# Designing a nanobody against a Pseudomonas LprI-domain protein

The target is a lysozyme inhibitor LprI N-terminal domain-containing protein from Pseudomonas.

Target sequence: MRQWSGHARYLAEWAVHNNRVDYASVCTNHRRGSIDYRECRKAVKQHFKRICQQSRERYAQSADAEALAREQRYCSAANGFSPMG

Starting nanobody, numbered sequentially along the chain: QVQLVESGGGSVQAGGSLRLSCAASGTISGILAYGWFRQAPGKEREGVAALFTSDGATYYADSVKGRFTVSLDNAKNTVYLQMNSLKPEDTALYYCAALSLSGSTSGGSQPHEYWGQGTQVTVSA

A model of the two together, with the target as the first chain:
Amino acid sequence: MRQWSGHARYLAEWAVHNNRVDYASVCTNHRRGSIDYRECRKAVKQHFKRICQQSRERYAQSADAEALAREQRYCSAANGFSPMG
Amino acid sequence: QVQLVESGGGSVQAGGSLRLSCAASGTISGILAYGWFRQAPGKEREGVAALFTSDGATYYADSVKGRFTVSLDNAKNTVYLQMNSLKPEDTALYYCAALSLSGSTSGGSQPHEYWGQGTQVTVSA
């Protein structure tokens, strides 16, 4: 389980399996259907976009294999994760 | 399983231009990114430019932004680095790199880095 403390006073959590984000797991530390759950998932989508960008820049600088793994994990999530679905 | 062959290096005066080529062959369908790197004598190797194959996104080192352009010709499987407004500090051995993931489909894939042998670029004042 991965964790991120968003600026909006919530803890966001998600699982990663086989270097892929489990989209259904995102923010399940909040009650499903709550405002906190929905806002958490929207914030996490934006966070995935930021990690994706940063990971690509890191790879471009150093060919870092860990940066590639992060790029694959979070760029796929940045494009594929739907916070409303 | 991926072979990379660079060409196009040479000597040029400051302000000049060169285009480097990197021809990729072999099992290239799995390549996720191409990169250009350079190393000057006595310095660490540094990234110059990168191109991600999924969406064509490009990234550049600050020292080359606006002067260098990376591109991919999918029909020829060739990556280019167009270098304009060259400066003496651009003098280096330039390497093409390709990064793929191969192995298990369950996310245990190992990154494979493929490197060319490099092509020398020399920029005289």

Every structure here is computed, so each effect on binding is a prediction rather than a measurement.

## The CDR3 and CDR1 loops

Problem: Is the Gly107Gln mutant predicted to bind more tightly than the starting nanobody?

Solution: No, just about as tightly. Gly107 in the binder's CDR3 only grazes target residues 18 and 19, and glutamine finds no lasting partner. The starting design remains the current lead.

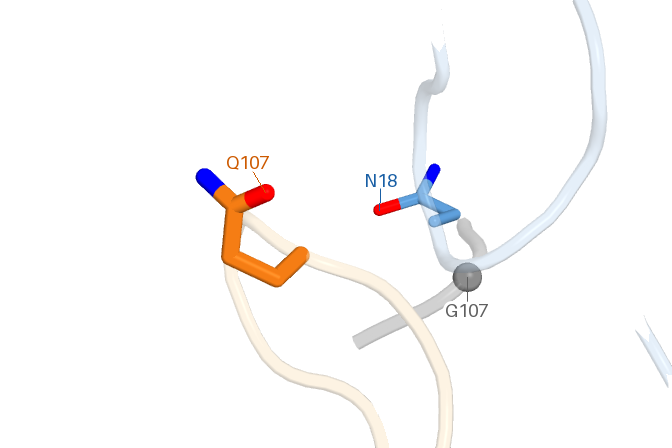
Gly107Gln near target residue 18, with the old residue in gray, the new one in orange and the target in blue. Here and below, any dashes link polar atoms that lie close in one sampled model; a bond that most other predictions lack is treated as absent in the text.

Problem: If the binder carried Gly35Ser and Leu101Met, would its predicted binding get stronger?

Solution: Yes, it would, and this mutant becomes the current lead. Ser35 in CDR1 brushes target Tyr59, as glycine does. In CDR3, Leu101 rests against target Gln72, whereas methionine hardly reaches it, and binder Pro111 loses contact with target Ala65. These contacts don't explain the gain, and neither change can be credited alone.

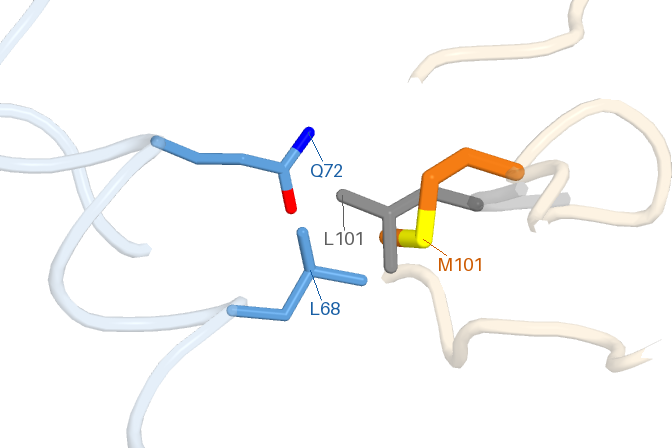
Leu101Met beside target Leu68 and Gln72.

Problem: Does the Ser35Tyr mutant gain or lose predicted affinity?

Solution: It loses a great deal, so serine stays. Ser35 lies at the edge of target Tyr59, and with tyrosine in its place no reliable binding pose emerges. A position that accepts glycine and serine probably lacks room for an aromatic ring.

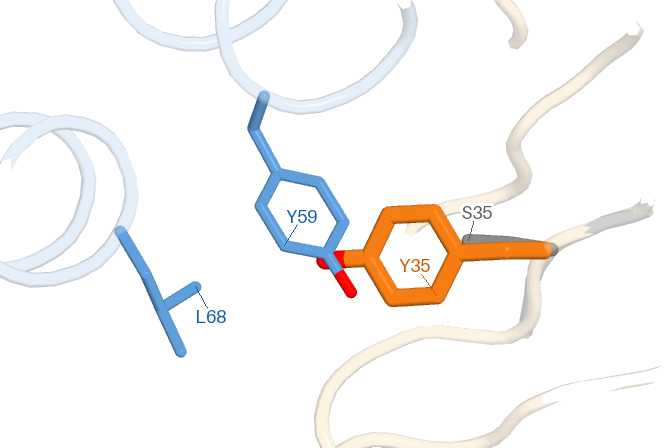
Ser35Tyr, overlaid on the earlier pose, with target Tyr59 and Leu68.

Problem: Does Pro111Phe reduce the binder's modelled hold on the target?

Solution: Yes, the hold is reduced, and proline is kept. In the current lead, this CDR3 proline sits against target Leu68, while phenylalanine meets Ala69 instead. The small alanine may be a poorer hydrophobic partner, and the loop may miss proline's rigidity.

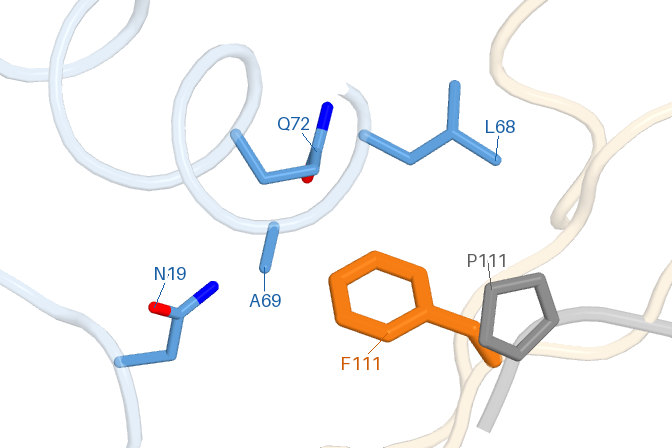
Pro111Phe among target Asn19, Leu68, Ala69 and Gln72.

## Facing target Glu71, Gln72 and Arg56

Problem: Compared with the current lead, does Leu32His improve predicted binding?

Solution: Yes, binding improves, and His32 is carried forward. Leucine at this CDR1 position simply leans on target Gln72. Histidine hydrogen-bonds to both Glu71 and Gln72 and lies against Glu71. Its ring nitrogens seem to suit this polar patch of helix, even though binder Tyr59 gives up a hydrogen bond to target Gln53.

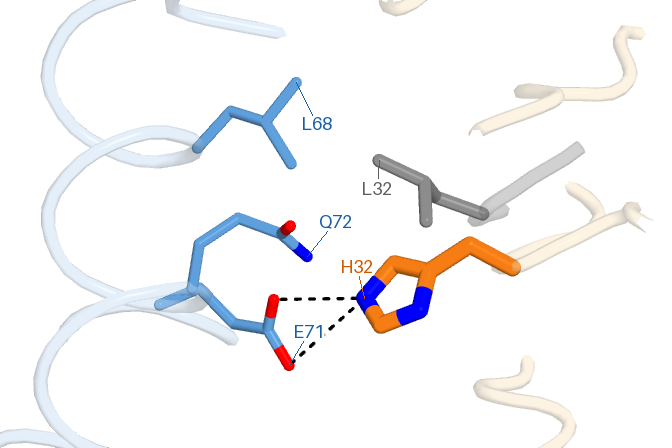
Leu32His with target Leu68, Glu71 and Gln72.

Problem: Is Asp55Thr expected to improve or spoil binding?

Solution: It is expected to spoil it badly, so the current lead stands. Asp55 in the binder's CDR2 forms a salt bridge with target Arg56, and the mutant has no dependable pose. Threonine is neutral and cannot replace that charge pairing, which likely helps anchor the loop.

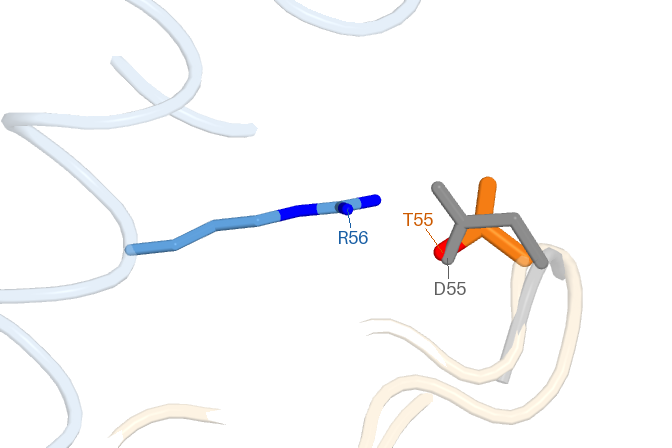
Asp55Thr, overlaid on the earlier pose, next to target Arg56.

Problem: Is a mutant with His32Tyr and Ser35Gly predicted to bind more tightly than the current lead?

Solution: No, far less tightly, and both changes are dropped. His32 bonds to target Glu71 and Gln72, and Ser35 skims target Tyr59, but the mutant cannot be placed with confidence. Since the starting design accommodates Gly35, the bulky Tyr32 is the likelier cause, though it is not tested alone.

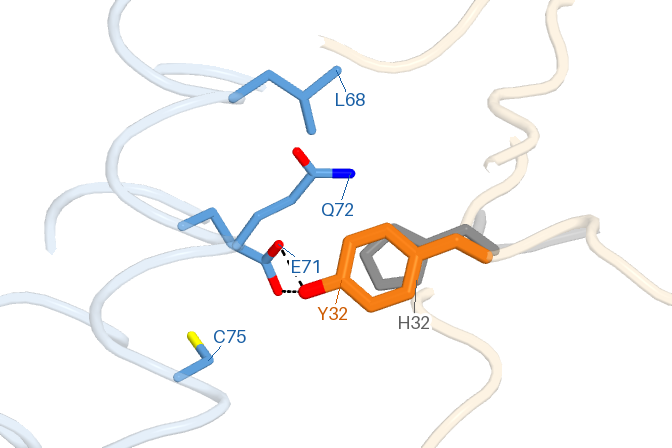
His32Tyr near target Leu68, Glu71, Gln72 and Cys75.

## Tyr59 on the target and Tyr59 on the binder

Problem: If the binder carried Leu99Gly, would its modelled binding get stronger?

Solution: Yes, it would, making this the current lead. Leu99 in CDR3 presses against target Tyr59 and Leu68, whereas glycine hydrogen-bonds to that tyrosine through its backbone. New packing also appears between binder Ala33 and target Tyr59, binder Phe37 and target Gln61, and binder Met101 and target Leu68. Removing a side chain apparently lets the surfaces settle closer together.

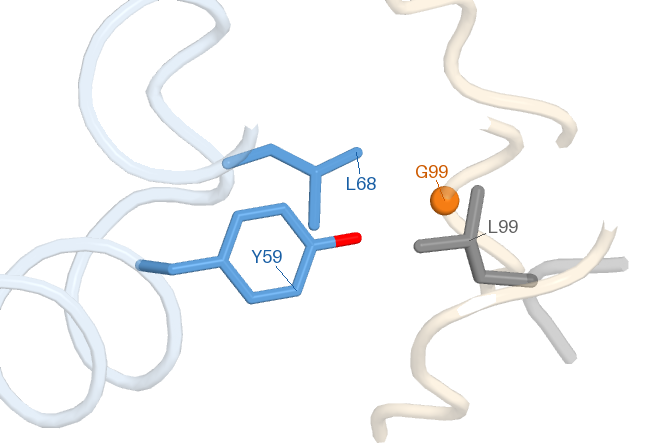
Leu99Gly with target Tyr59 and Leu68.

Problem: With Gly99 now in place, does Ser35Tyr gain or lose predicted affinity?

Solution: It again loses heavily, and Ser35 stays. Serine's light touch on target Tyr59 gives way to a complex with no trustworthy pose. Whatever space Gly99 frees, it does not seem to make room for a ring at position 35.

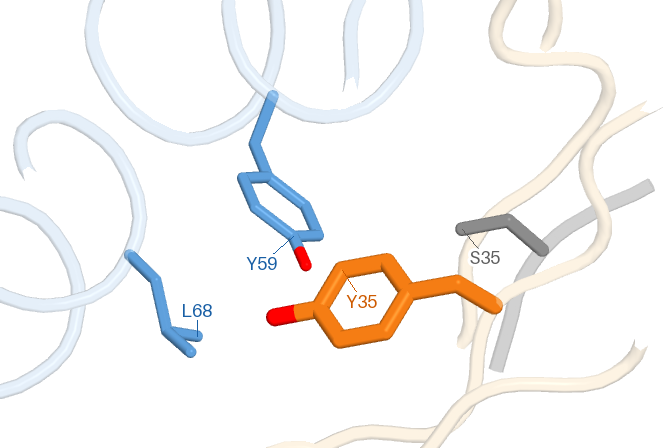
Ser35Tyr beside target Tyr59 and Leu68.

Problem: Does Tyr59Gly in the binder reduce its predicted hold?

Solution: Yes, sharply, so tyrosine is retained. This CDR2 ring lies across target Arg56 and Glu57, while glycine keeps no steady contact. Long charged side chains have nonpolar stems that an aromatic ring can cover, and losing that cover probably accounts for the drop.

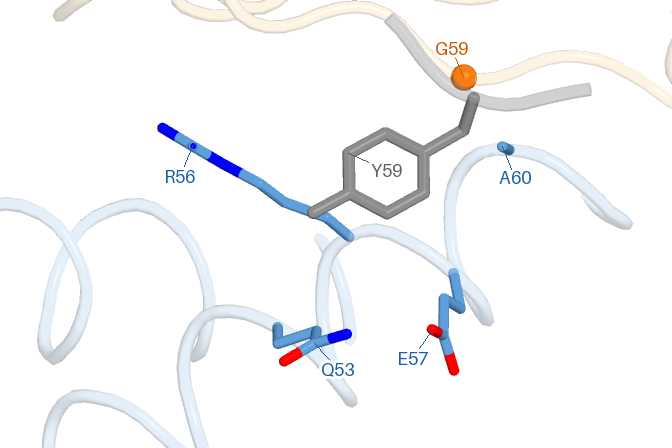
Binder Tyr59Gly opposite target Gln53, Arg56, Glu57 and Ala60.

## Around target Leu68

Problem: Compared with the current lead, do His32Leu and Ser100Leu together improve predicted binding?

Solution: Yes, binding improves, and both changes enter the current lead. By now, His32 hydrogen-bonds to target Glu71 and rests on Gln72. Leucine trades that bond for packing against both Leu68 and Gln72. Position 100 in CDR3 only skims Leu68, as either serine or leucine.

Histidine beats leucine earlier, so the preference at position 32 may depend on neighbors such as Gly99. Alternatively, Leu100 may supply the gain; this mutant cannot separate the two.

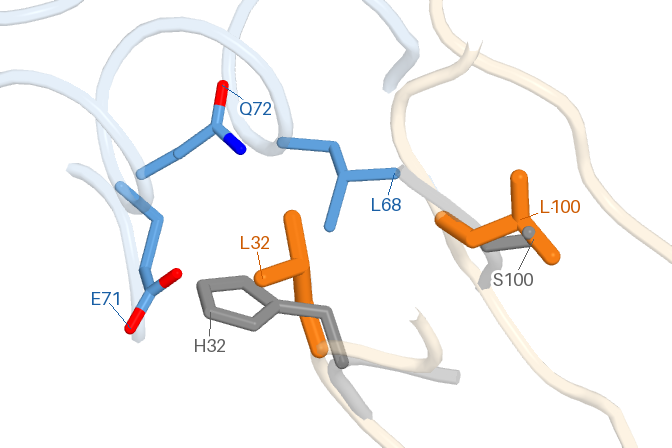
His32Leu and Ser100Leu with target Leu68, Glu71 and Gln72.

Problem: Is Glu113Asp expected to improve or spoil binding?

Solution: It seems to do neither, and Glu113 stays. This CDR3 glutamate hydrogen-bonds to target Tyr59 and packs against it and Ala63. The shorter aspartate keeps both interactions with the tyrosine but loses Ala63, suggesting that the alanine contact matters little here.

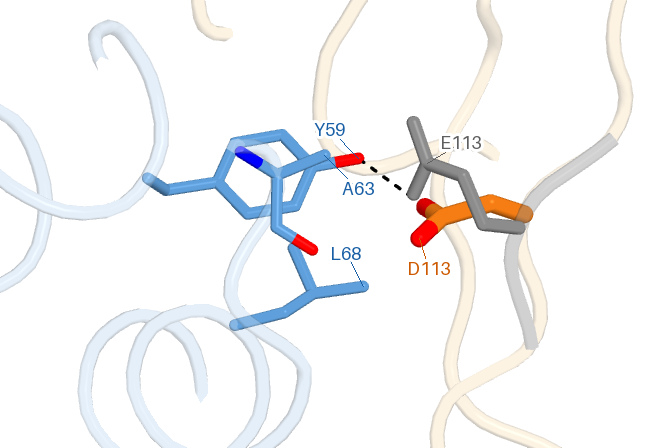
Glu113Asp near target Tyr59, Ala63 and Leu68.

Problem: Is the Leu100Ile mutant predicted to bind more tightly than the current lead?

Solution: No, about equally, so leucine remains. Both isomers make only glancing contact with target Leu68, which may be why moving the side chain's branch has so little effect.

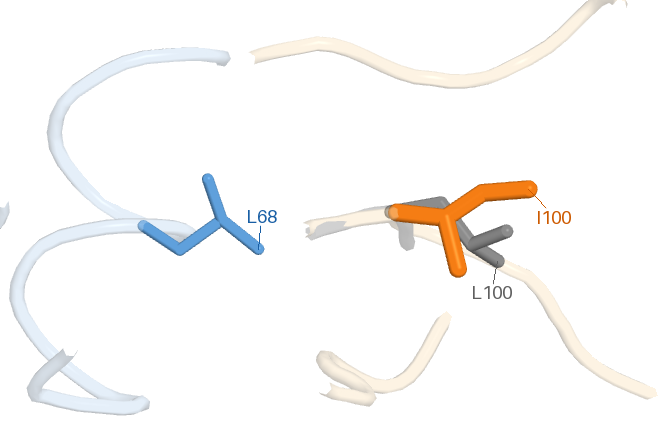
Leu100Ile beside target Leu68.

## The CDR2 face

Problem: If the binder carried Phe52Tyr, would its predicted binding get stronger?

Solution: No, it would stay about the same, and Phe52 is kept. Either ring nestles against target Arg56, Tyr59 and Glu71, and tyrosine adds a hydrogen bond to the Arg56 backbone. Meanwhile, binder Tyr59 leaves target Gln53 and Arg56 to pack against Ala60 and Gln61, moving its hydrogen bond from Gln53 to Gln61. The gains and losses plausibly cancel.

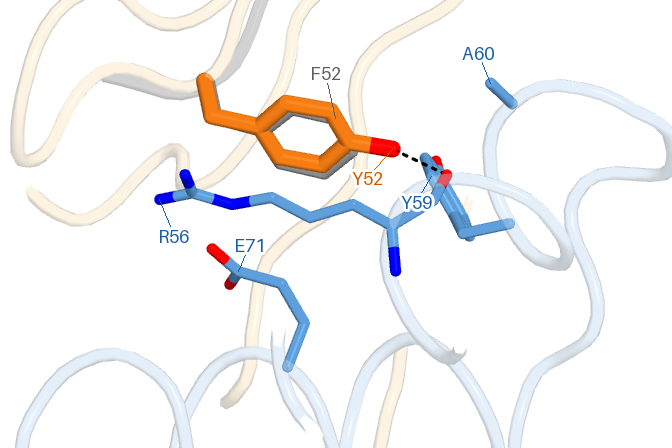
Phe52Tyr among target Arg56, Tyr59, Ala60 and Glu71.

Problem: Does a binder with Tyr59Asn and Met101Tyr gain or lose predicted affinity?

Solution: It loses a great deal, and neither change is kept. In the current lead, binder Tyr59 hydrogen-bonds to target Gln53 and covers Gln53, Arg56 and Glu57, while Met101 lies against target Ala69 and Gln72. The mutant yields no convincing pose. Asparagine may be too small to replace the ring, though Tyr101 could also crowd the helix.

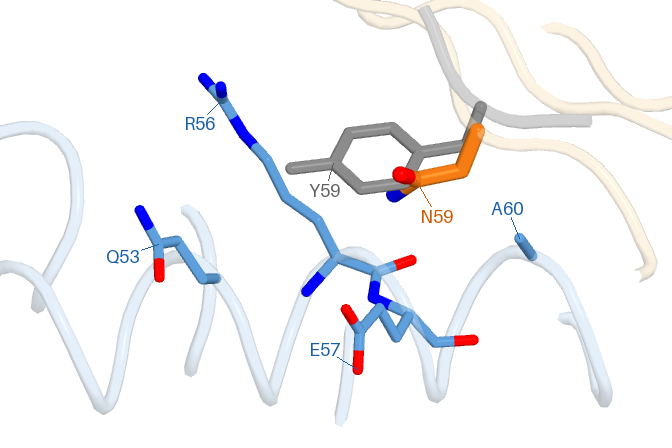
Binder Tyr59Asn facing target Gln53, Arg56, Glu57 and Ala60.

Problem: Do Ala57Ile and Tyr59Leu in the binder reduce its modelled hold?

Solution: Yes, greatly, so the current lead is unchanged. Ala57 just brushes target Arg56, next to the broad patch that binder Tyr59 covers, and the mutant's placement is uncertain. Leucine lacks tyrosine's flat face and hydroxyl, which fits the other losses at this position, but the bulkier Ile57 may share the blame.

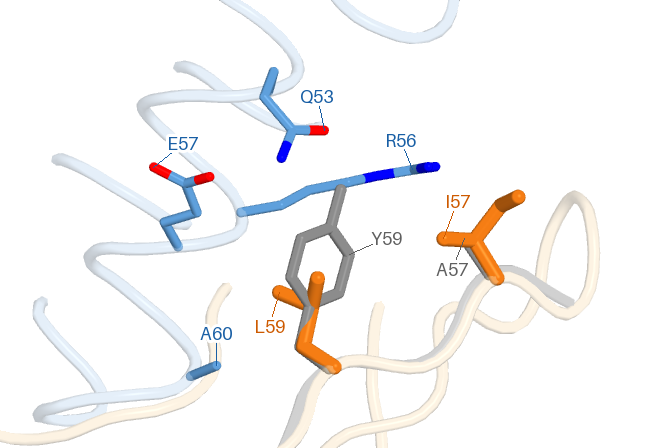
Binder Tyr59Leu and Ala57Ile, overlaid on the earlier pose, with target Gln53, Arg56, Glu57 and Ala60.

## What the target wants

The best design carries Gly35Ser, Leu99Gly, Ser100Leu and Leu101Met, with position 32 back to leucine. It has a confidently modelled interface and is predicted to bind far better than the start.

Final sequence: QVQLVESGGGSVQAGGSLRLSCAASGTISGILAYSWFRQAPGKEREGVAALFTSDGATYYADSVKGRFTVSLDNAKNTVYLQMNSLKPEDTALYYCAAGLMSGSTSGGSQPHEYWGQGTQVTVSA

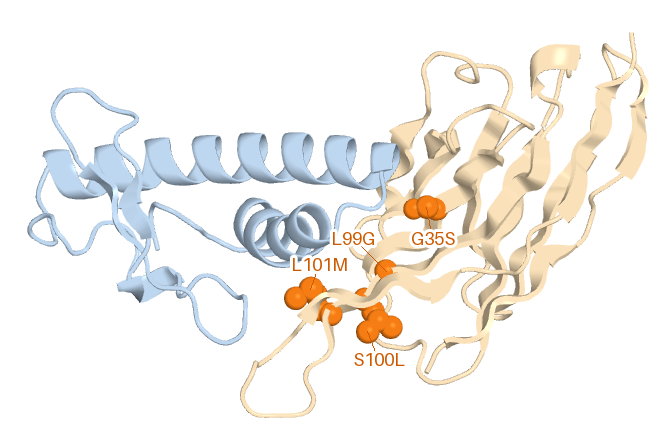
The final complex, with the target in pale blue, the binder in pale orange and side chains that differ from the start as orange spheres.

The predictions favor a binder that surrounds target Arg56. Asp55 supplies a negative charge, Ser54 a hydrogen bond, and aromatic rings at binder positions 52 and 59 the packing. Phenylalanine or tyrosine serves at 52, while every mutant lacking Tyr59 fares much worse.

Around the target's own Tyr59, they favor small residues and hydrogen bonds: Ala33, Ser35, the backbone of Gly99, and glutamate or aspartate at 113. Along target Ala65 to Gln72, the favored design packs with Leu32, Met101 and Pro111. Histidine also suits position 32 in an earlier background, and leucine or isoleucine fits at 100.

The framework contributes too, although no mutant tests it. Binder Phe37 and Trp115 together cover target Gln61 to Ala63, and binder Gly47 makes a backbone hydrogen bond with Gln61.

The predictions argue against tyrosine at 35 and probably at 32, phenylalanine at 111, and giving up the charge at 55 or the ring at 59.